User: The target is the anti-anti-sigma factor from Mycolicibacterium.
Target sequence: MSTAWQSATVVRISAGGEVDAANSERLARYVFRYGANCRHLILDLSGVEFFAVDAFSTLRTIGHRCATAQVNWTLIPSRAVSRVLTLADPRGVLLSDALIAS
Starting nanobody, numbered sequentially: QVQLVESGGGLVQAGGSLRLSCAASGSTSGIDYMGWYRQAPGKQRDFLAVISSDGRTLYADSVKGRFTISRDNAKNTAYLQMNSLKVEDTAVYYCAALEYSYPFKPYWGQGTQVTVSS

Predicted starting complex, target first:
Amino acid sequence: MSTAWQSATVVRISAGGEVDAANSERLARYVFRYGANCRHLILDLSGVEFFAVDAFSTLRTIGHRCATAQVNWTLIPSRAVSRVLTLADPRGVLLSDALIAS
Amino acid sequence: QVQLVESGGGLVQAGGSLRLSCAASGSTSGIDYMGWYRQAPGKQRDFLAVISSDGRTLYADSVKGRFTISRDNAKNTAYLQMNSLKVEDTAVYYCAALEYSYPFKPYWGQGTQVTVSS
């Protein structure tokens, strides 16, 4: 996982490889620690090659925390993440505060 | 190709329970996910629950604790156990299945009606 501030208020957090229930809480903690004090979070999962369906709840957790903190966020999915989004959030309702980049 | 057939719908009193079944047939060896969705009149289709072939589950917050998805891989069948039913659960319930391989377009059943009376 990596962190790059794009401005004083915009942070990009990137992850790749495999994400499942065993490591998705670590992803969430990383986002909350290194994304603190941003006004816009870019969560770049474009490098994720496998995304387990039970890890989707972590994306809901991130979205909830962003909404509570009044932080805008953008999700950049991979094919693997998009596959789970198709099943679990086909209309974008669960991630309504996020901009989903194709 | 995969065909999905839902069963178990019907009329039930509020507070009651129903169990839906979704049987998959055809080329079923490639199915990864099976899931349940519903659509009430005048509303869009909502996600309820999904289960992977290895038993990992995800539920919509609105039904978590009341609905349980399960699956029998030997029968290529998914189930939705619905407890503590409310009038607002009245809808057509759809089964979906998604294969491991690209493209990631679900197969859909024809739906089964669930009606919850007060």
């Amino acid at each position: 996982m990596s962190t790059a501030w794009q401005s004083a208020t915009v942070v990009r957090i990137s992850a790749g490889g495999e994400v499942d229930a065993a490591n998705s809480e670590r992803l969430a903690r990383y986002v909350f620690r290194y994304g603190a004090n941003c006004r816009h979070l870019i969560l770049d999962l474009s490098g994720v090659e496998f995304f387990a369906v039970d890890a989707f709840s972590t994306l809901r957790t991130i979205g909830h925390r962003c909404a509570t903190a009044q932080v805008n966020w953008t999700l950049i999915p991979s094919r693997a993440v998009s596959r789970v989004l198709t099943l679990a959030d086909p209309r974008g309702v669960l991630l309504s505060d996020a901009l989903i980049a194709s | 190709q995969v065909q999905l057939v839902e069963s178990g719908g019907g009329l039930v009193q509020a507070g009651g329970s129903l169990r839906l079944s979704c049987a998959a047939s055809g080329s079923t060896s490639g199915i990864d996910y099976m899931g349940w969705y519903r659509q009430a009149p005048g509303k869009q289709r909502d996600f309820l629950a999904v289960i992977s072939s290895d038993g990992r589950t995800l539920y919509a917050d609105s039904v978590k604790g009341r609905f349980t998805i399960s699956r029998d891989n030997a029968k290529n069948t998914a189930y939705l156990q619905m407890n503590s039913l409310k009038v607002e659960d009245t809808a057509v319930y759809y089964c979906a299945a998604l294969e491991y391989s690209y493209p990631f377009k679900p197969y859909w059943g024809q739906g089964t009606q669930v009606t919850v009376s007060s």

Reply: All structures and binding changes here are computed, not measured.

User: How would D32W+Y59E change the binder's engagement with the target?

Reply: It greatly weakens predicted engagement. Originally, D32 in CDR1 forms a salt bridge with target R83, and Y59's backbone in CDR2 hydrogen-bonds to target R60. Tryptophan cannot supply that charge, but this candidate has no reliable pose to assign blame from.

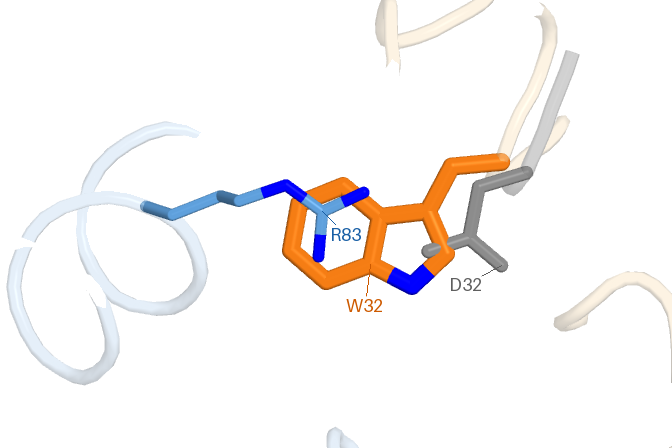
D32W overlaid on the earlier pose near target R83, with the old side chain gray, the new orange and the target blue. Here and below, any dashes link polar atoms that lie close in one sampled model; the text counts only contacts that most of the models share.

User: Is Y59W+Y100K bad news for binding?

Reply: No, the prediction is about neutral. W59 loses the backbone bond and only grazes target R60, while CDR3 position 100 brushes target R83 as before. Neither tyrosine seems essential here.

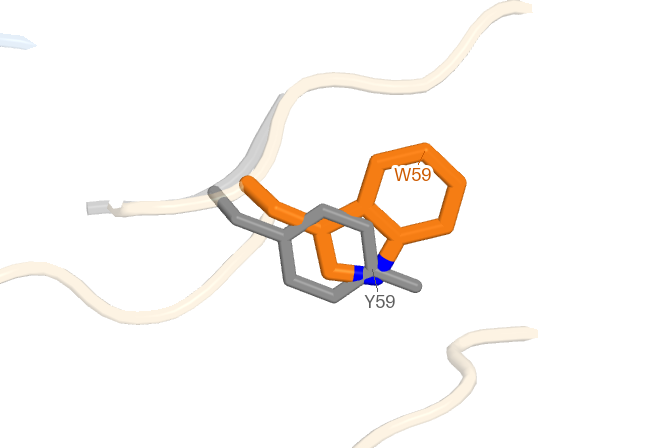
Y59W, with no target residue near enough to draw.

User: Does the S101R+F104N candidate lose affinity?

Reply: No, it gains considerable predicted affinity and becomes the running best. In CDR3, position 101 makes no stable contact either way, and N104 gives up phenylalanine's packing on target R79 and R83. Binder P103 now packs and hydrogen-bonds with R83, and binder V50 reaches target L87. The loop may settle better, though neither swap is isolated.

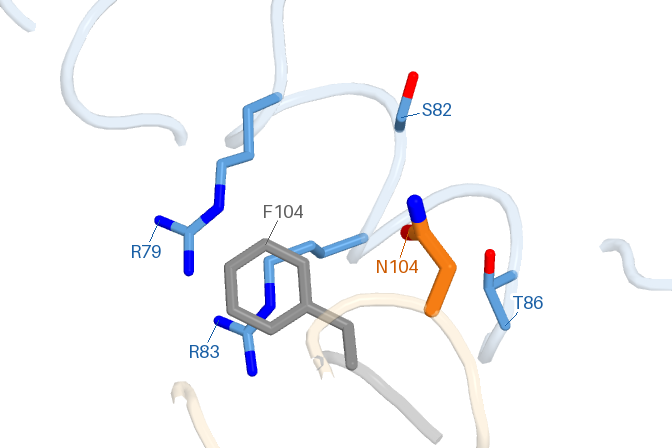
F104N beside target R79, S82, R83 and T86.

User: My colleague thinks L58W+P103A binds more poorly than the running best. True?

Reply: Yes, much more poorly in the prediction, with no trustworthy pose. L58 in CDR2 rests on target V53 and F56, and P103 on target R79 and R83. Tryptophan may crowd the first site, while alanine may loosen CDR3.

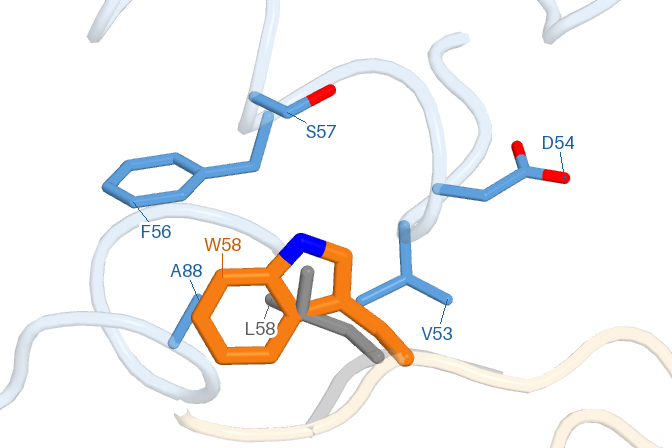
L58W among target V53, D54, F56, S57 and A88.

User: After D32E+P106T, how well does this binder bind?

Reply: It is expected to bind far less well. E32 keeps the salt bridge to target R83, but T106 in CDR3 loses proline's contact with target T86. Binder Q44's hydrogen bond to target R91 and binder V50's packing on target L87 also go. Keeping the charge pair is apparently not enough.

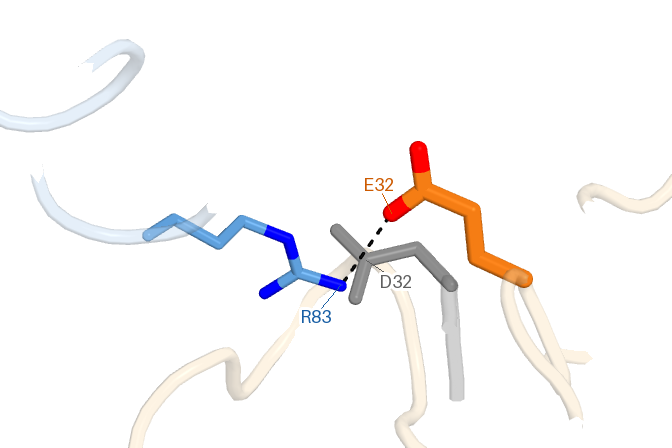
D32E beside target R83.

User: Does L58V+N104I strengthen or weaken the complex?

Reply: It sharply weakens the modelled complex, leaving the pose uncertain. N104 only skims the target, whereas L58 packs against target V53 and F56. Shorter valine may fail to span them, though isoleucine could also contribute.

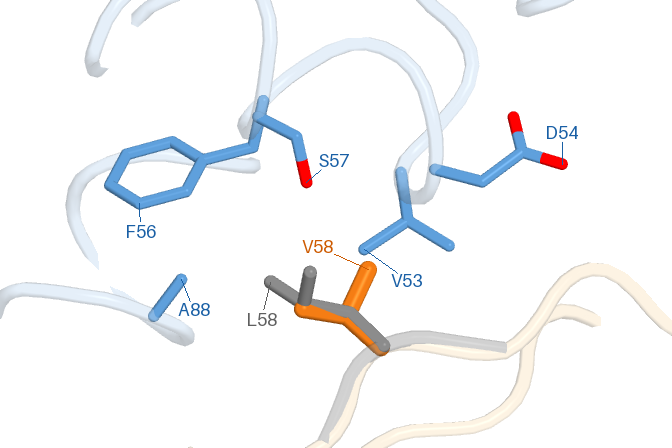
L58V overlaid on the earlier pose near target V53, F56 and A88.

User: How would R56F+T57Y change engagement?

Reply: Predicted engagement falls steeply, and no dependable pose emerges. Binder R56 in CDR2 lies against target A52 and forms a salt bridge with target D54, which neighbouring T57 merely brushes. Two aromatic rings remove the charge and may be too bulky.

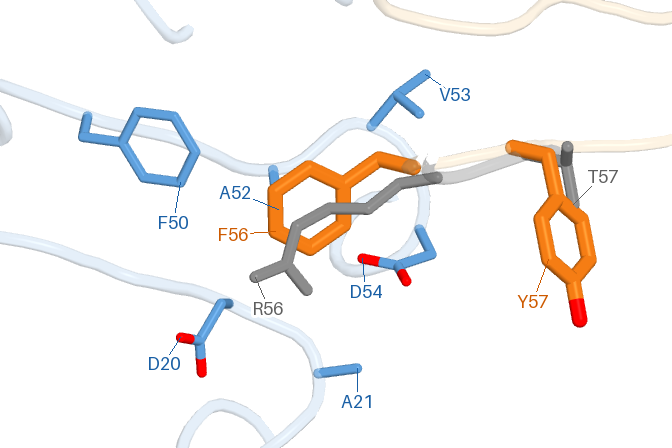
R56F+T57Y overlaid on the earlier pose near target F50, A52, V53 and D54.

User: Is D32A+Y100N bad news for binding?

Reply: Yes, predicted binding suffers. Alanine forfeits the salt bridge to target R83. N100 loses the backbone hydrogen bond that Y100 makes to target R79 in the running best, and P103's bond to R83 goes too. The hold on these arginines seems to loosen.

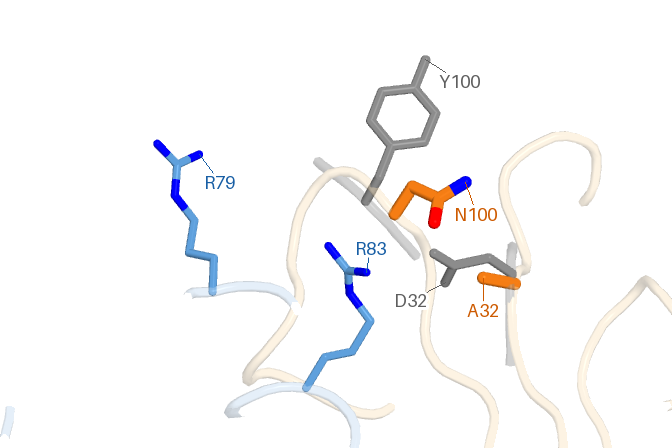
D32A+Y100N beside target R79 and R83.

User: Does the N104K+P106R candidate lose affinity?

Reply: Yes, computed affinity drops. K104 just brushes target T86 and R106 keeps proline's packing there, but P103's hydrogen bond to target R83 disappears. Two added positive charges may sit poorly near that arginine.

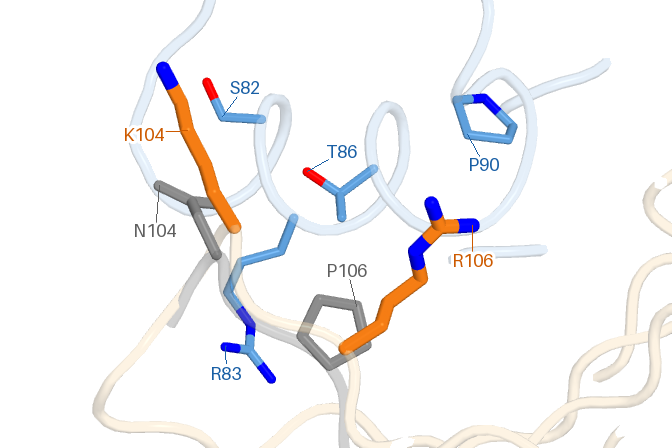
N104K+P106R near target S82, R83, T86 and P90.

User: My colleague expects S52D+E99Q to bind more poorly than the running best. Is that so?

Reply: No, it is predicted to bind more strongly and becomes the running best. Before and after, CDR2 position 52 only grazes target V53, and CDR3 position 99 target R83. Binder F47 gains packing on target L87 and binder V50 on target V53, while binder R56 loses its salt bridge. Any benefit looks indirect, perhaps through closer hydrophobic packing.

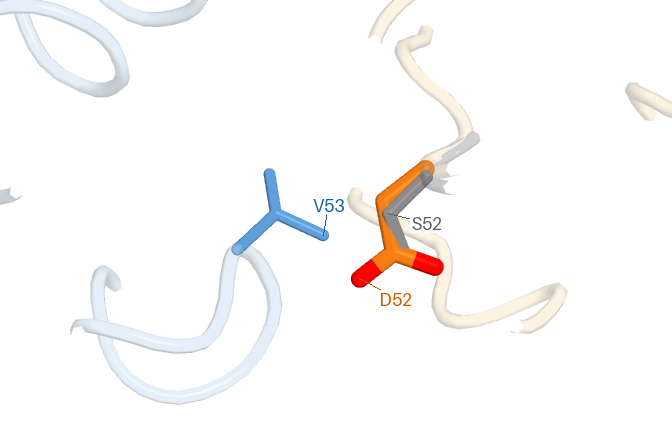
S52D beside target V53.

User: After L58F+L98I, how well does it bind?

Reply: Far less well, by prediction. F58 keeps target V53 and F56 and adds A88. In CDR3, I98 keeps target L87 but loses R83, as does P103's hydrogen bond. The extra contact at 58 does not rescue the pair.

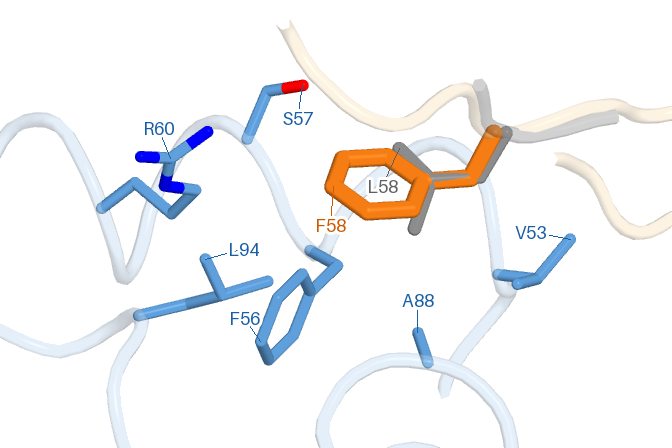
L58F among target V53, F56, R60 and A88.

User: Does L58V+L98I strengthen or weaken the complex?

Reply: It greatly weakens the predicted complex. V58 keeps target V53 but no longer reaches target F56. I98 touches target R83, T86 and L87, yet P103's hydrogen bond goes again. Both swaps recur from poorer candidates, so either leucine's shape may matter.

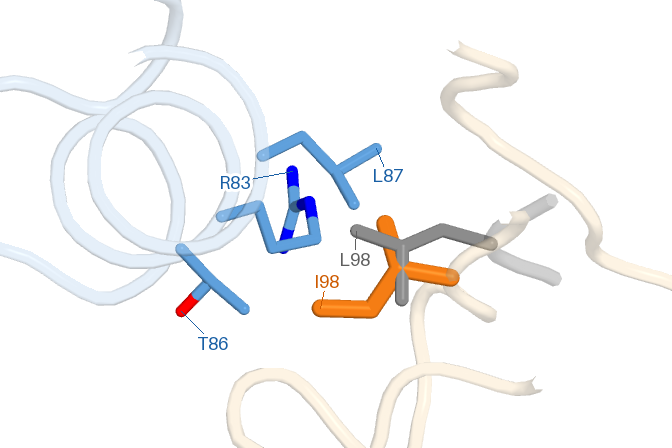
L98I beside target R83, T86 and L87.

User: How would R56Y+L58D change engagement?

Reply: It severely weakens computed engagement, with no credible pose. In the running best, binder R56 packs along target F50, A52 and D54, and L58 covers target V53 and F56. Putting aspartate against that hydrophobic patch is plausibly costly.

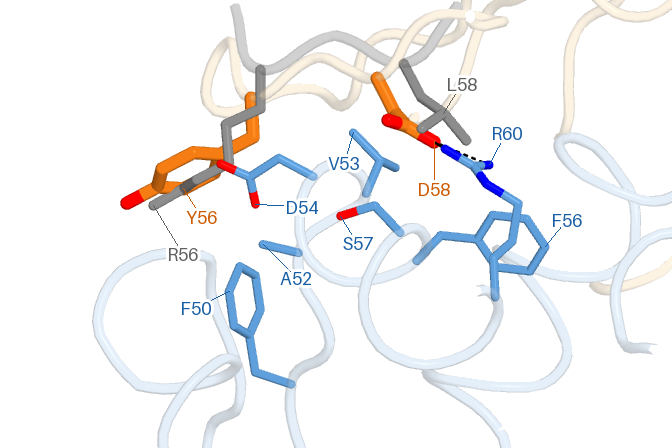
R56Y+L58D near target F50, A52, V53, D54 and F56.

User: Is R56N+P106F bad news for binding?

Reply: Yes, predicted binding suffers badly, and the pose is unresolved. Asparagine may lack arginine's reach across target F50, A52 and D54. Phenylalanine may also be too large where P106 meets target T86.

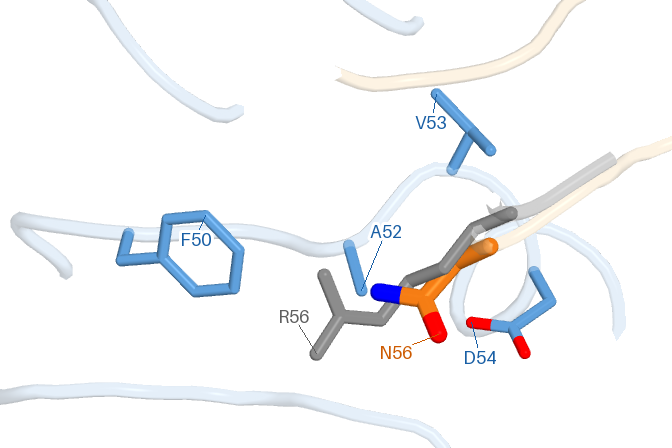
R56N near target F50, A52, V53 and D54.

User: Does the L98F+P103H candidate lose affinity?

Reply: Yes, the model shows a loss. F98 keeps target L87 but not R83, and H103 loses proline's contacts with target R79 and R83. Binder F47 and P106 shed packing too, suggesting the larger rings disturb the surrounding fit.

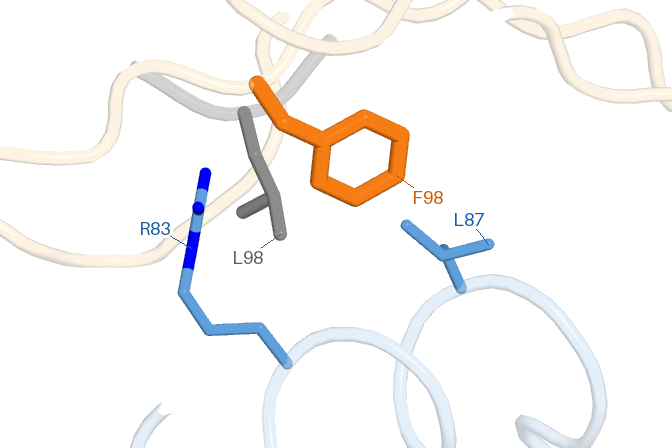
L98F beside target R83 and L87.

User: Does Y33F+D52N bind more poorly than the running best, as my colleague thinks?

Reply: Yes, predicted binding is much poorer. F33 in CDR1 keeps target R83 and L87 and trades V84 for V53, which N52 still only brushes. Binder F47 loses L87, and P103 its hydrogen bond. These modest shifts don't readily explain so large a drop.

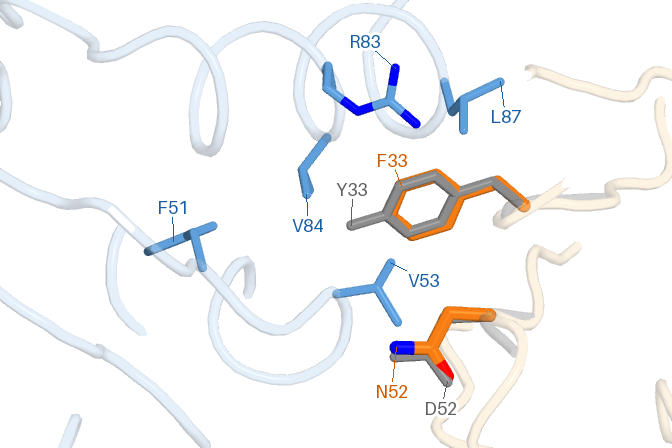
Y33F+D52N near target F51, V53, R83, V84 and L87.

User: After T57N+L98P, how well does it bind?

Reply: The expectation is much weaker binding. N57 still skims target V53 and D54, and P98 still meets target R83 and L87. Despite new hydrogen bonds elsewhere, binder D61 loses its salt bridge to target R60, L58 leaves target V53 and P103 leaves target R79. Proline may distort the base of CDR3.

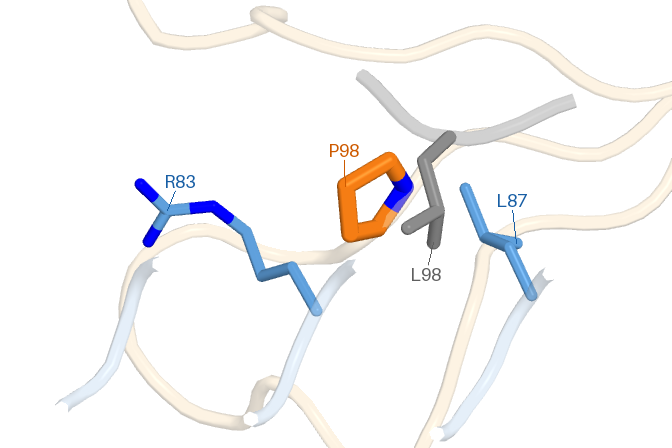
L98P beside target R83 and L87.

User: Does D32G+L98Y strengthen or weaken the complex?

Reply: It weakens the computed complex. Glycine removes the salt bridge to target R83, and Y98 keeps target L87 while losing R83. Binder F47 and V50 both lose L87, perhaps displaced by the bigger ring.

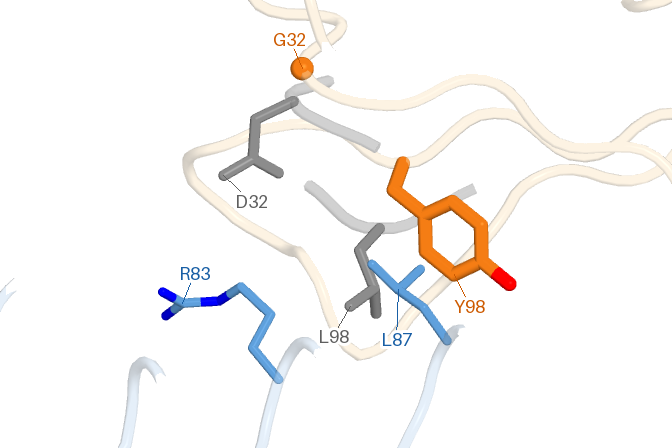
D32G+L98Y beside target R83 and L87.

User: How would Y33L+P106V change engagement?

Reply: It strengthens predicted engagement, making this the running best. L33 keeps tyrosine's contacts with target R83, V84 and L87 and adds V53. V106 shifts from target T86 to L87. Aliphatic side chains may suit this hydrophobic patch well enough to offset P103 losing R83 and L58 losing V53, though the swaps cannot be credited separately.

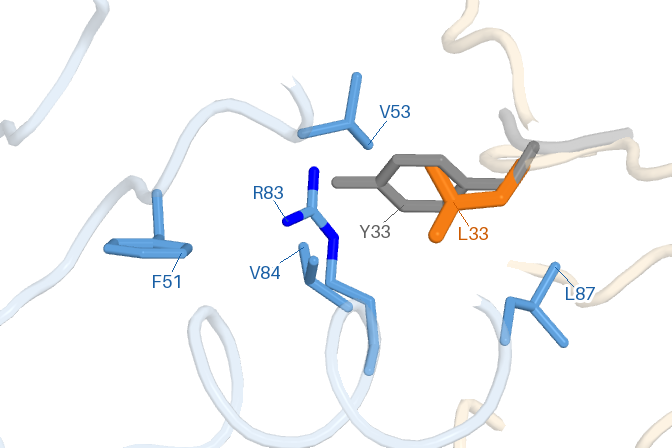
Y33L among target F51, V53, R83, V84 and L87.

User: Which design is best overall?

Reply: This last one, which carries S101R+F104N, S52D+E99Q and Y33L+P106V. It has a confidently modelled interface and is predicted to bind far better than the start.
Final sequence: QVQLVESGGGLVQAGGSLRLSCAASGSTSGIDLMGWYRQAPGKQRDFLAVIDSDGRTLYADSVKGRFTISRDNAKNTAYLQMNSLKVEDTAVYYCAALQYRYPNKVYWGQGTQVTVSS

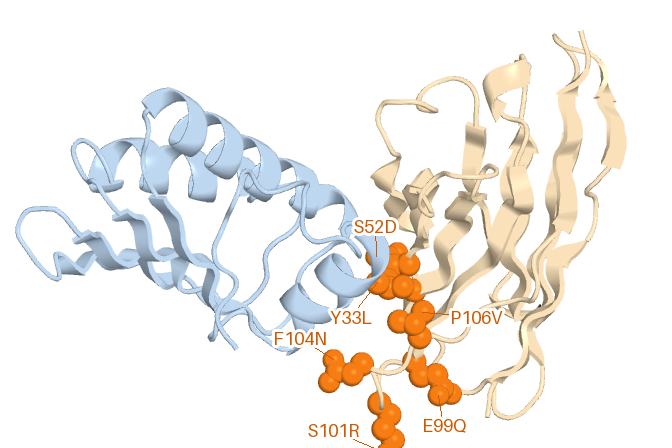
The final complex, target pale blue and binder pale orange, with changed side chains as orange spheres.

User: What does this target want from a binder?

Reply: The predictions favor hydrophobic cover around target L87, supplied by binder L33, Y37, F47, V50, L98 and V106, with L33 and V50 also reaching target V53. They favor acidic partners for the target's arginines: binder D32 for R83, D46 for R91 and D61 for R60. They also favor keeping binder R56 along target F50, A52 and D54, L58 on target F56, and P103 on target R79.

Every candidate replacing binder D32, R56, L58, L98 or P103 fares worse, even with similar side chains at 32, 58 or 98, though swaps always come in pairs. The predictions argue for avoiding aromatic bulk at those five positions, charge at 58, and paired positive charges at 104 and 106.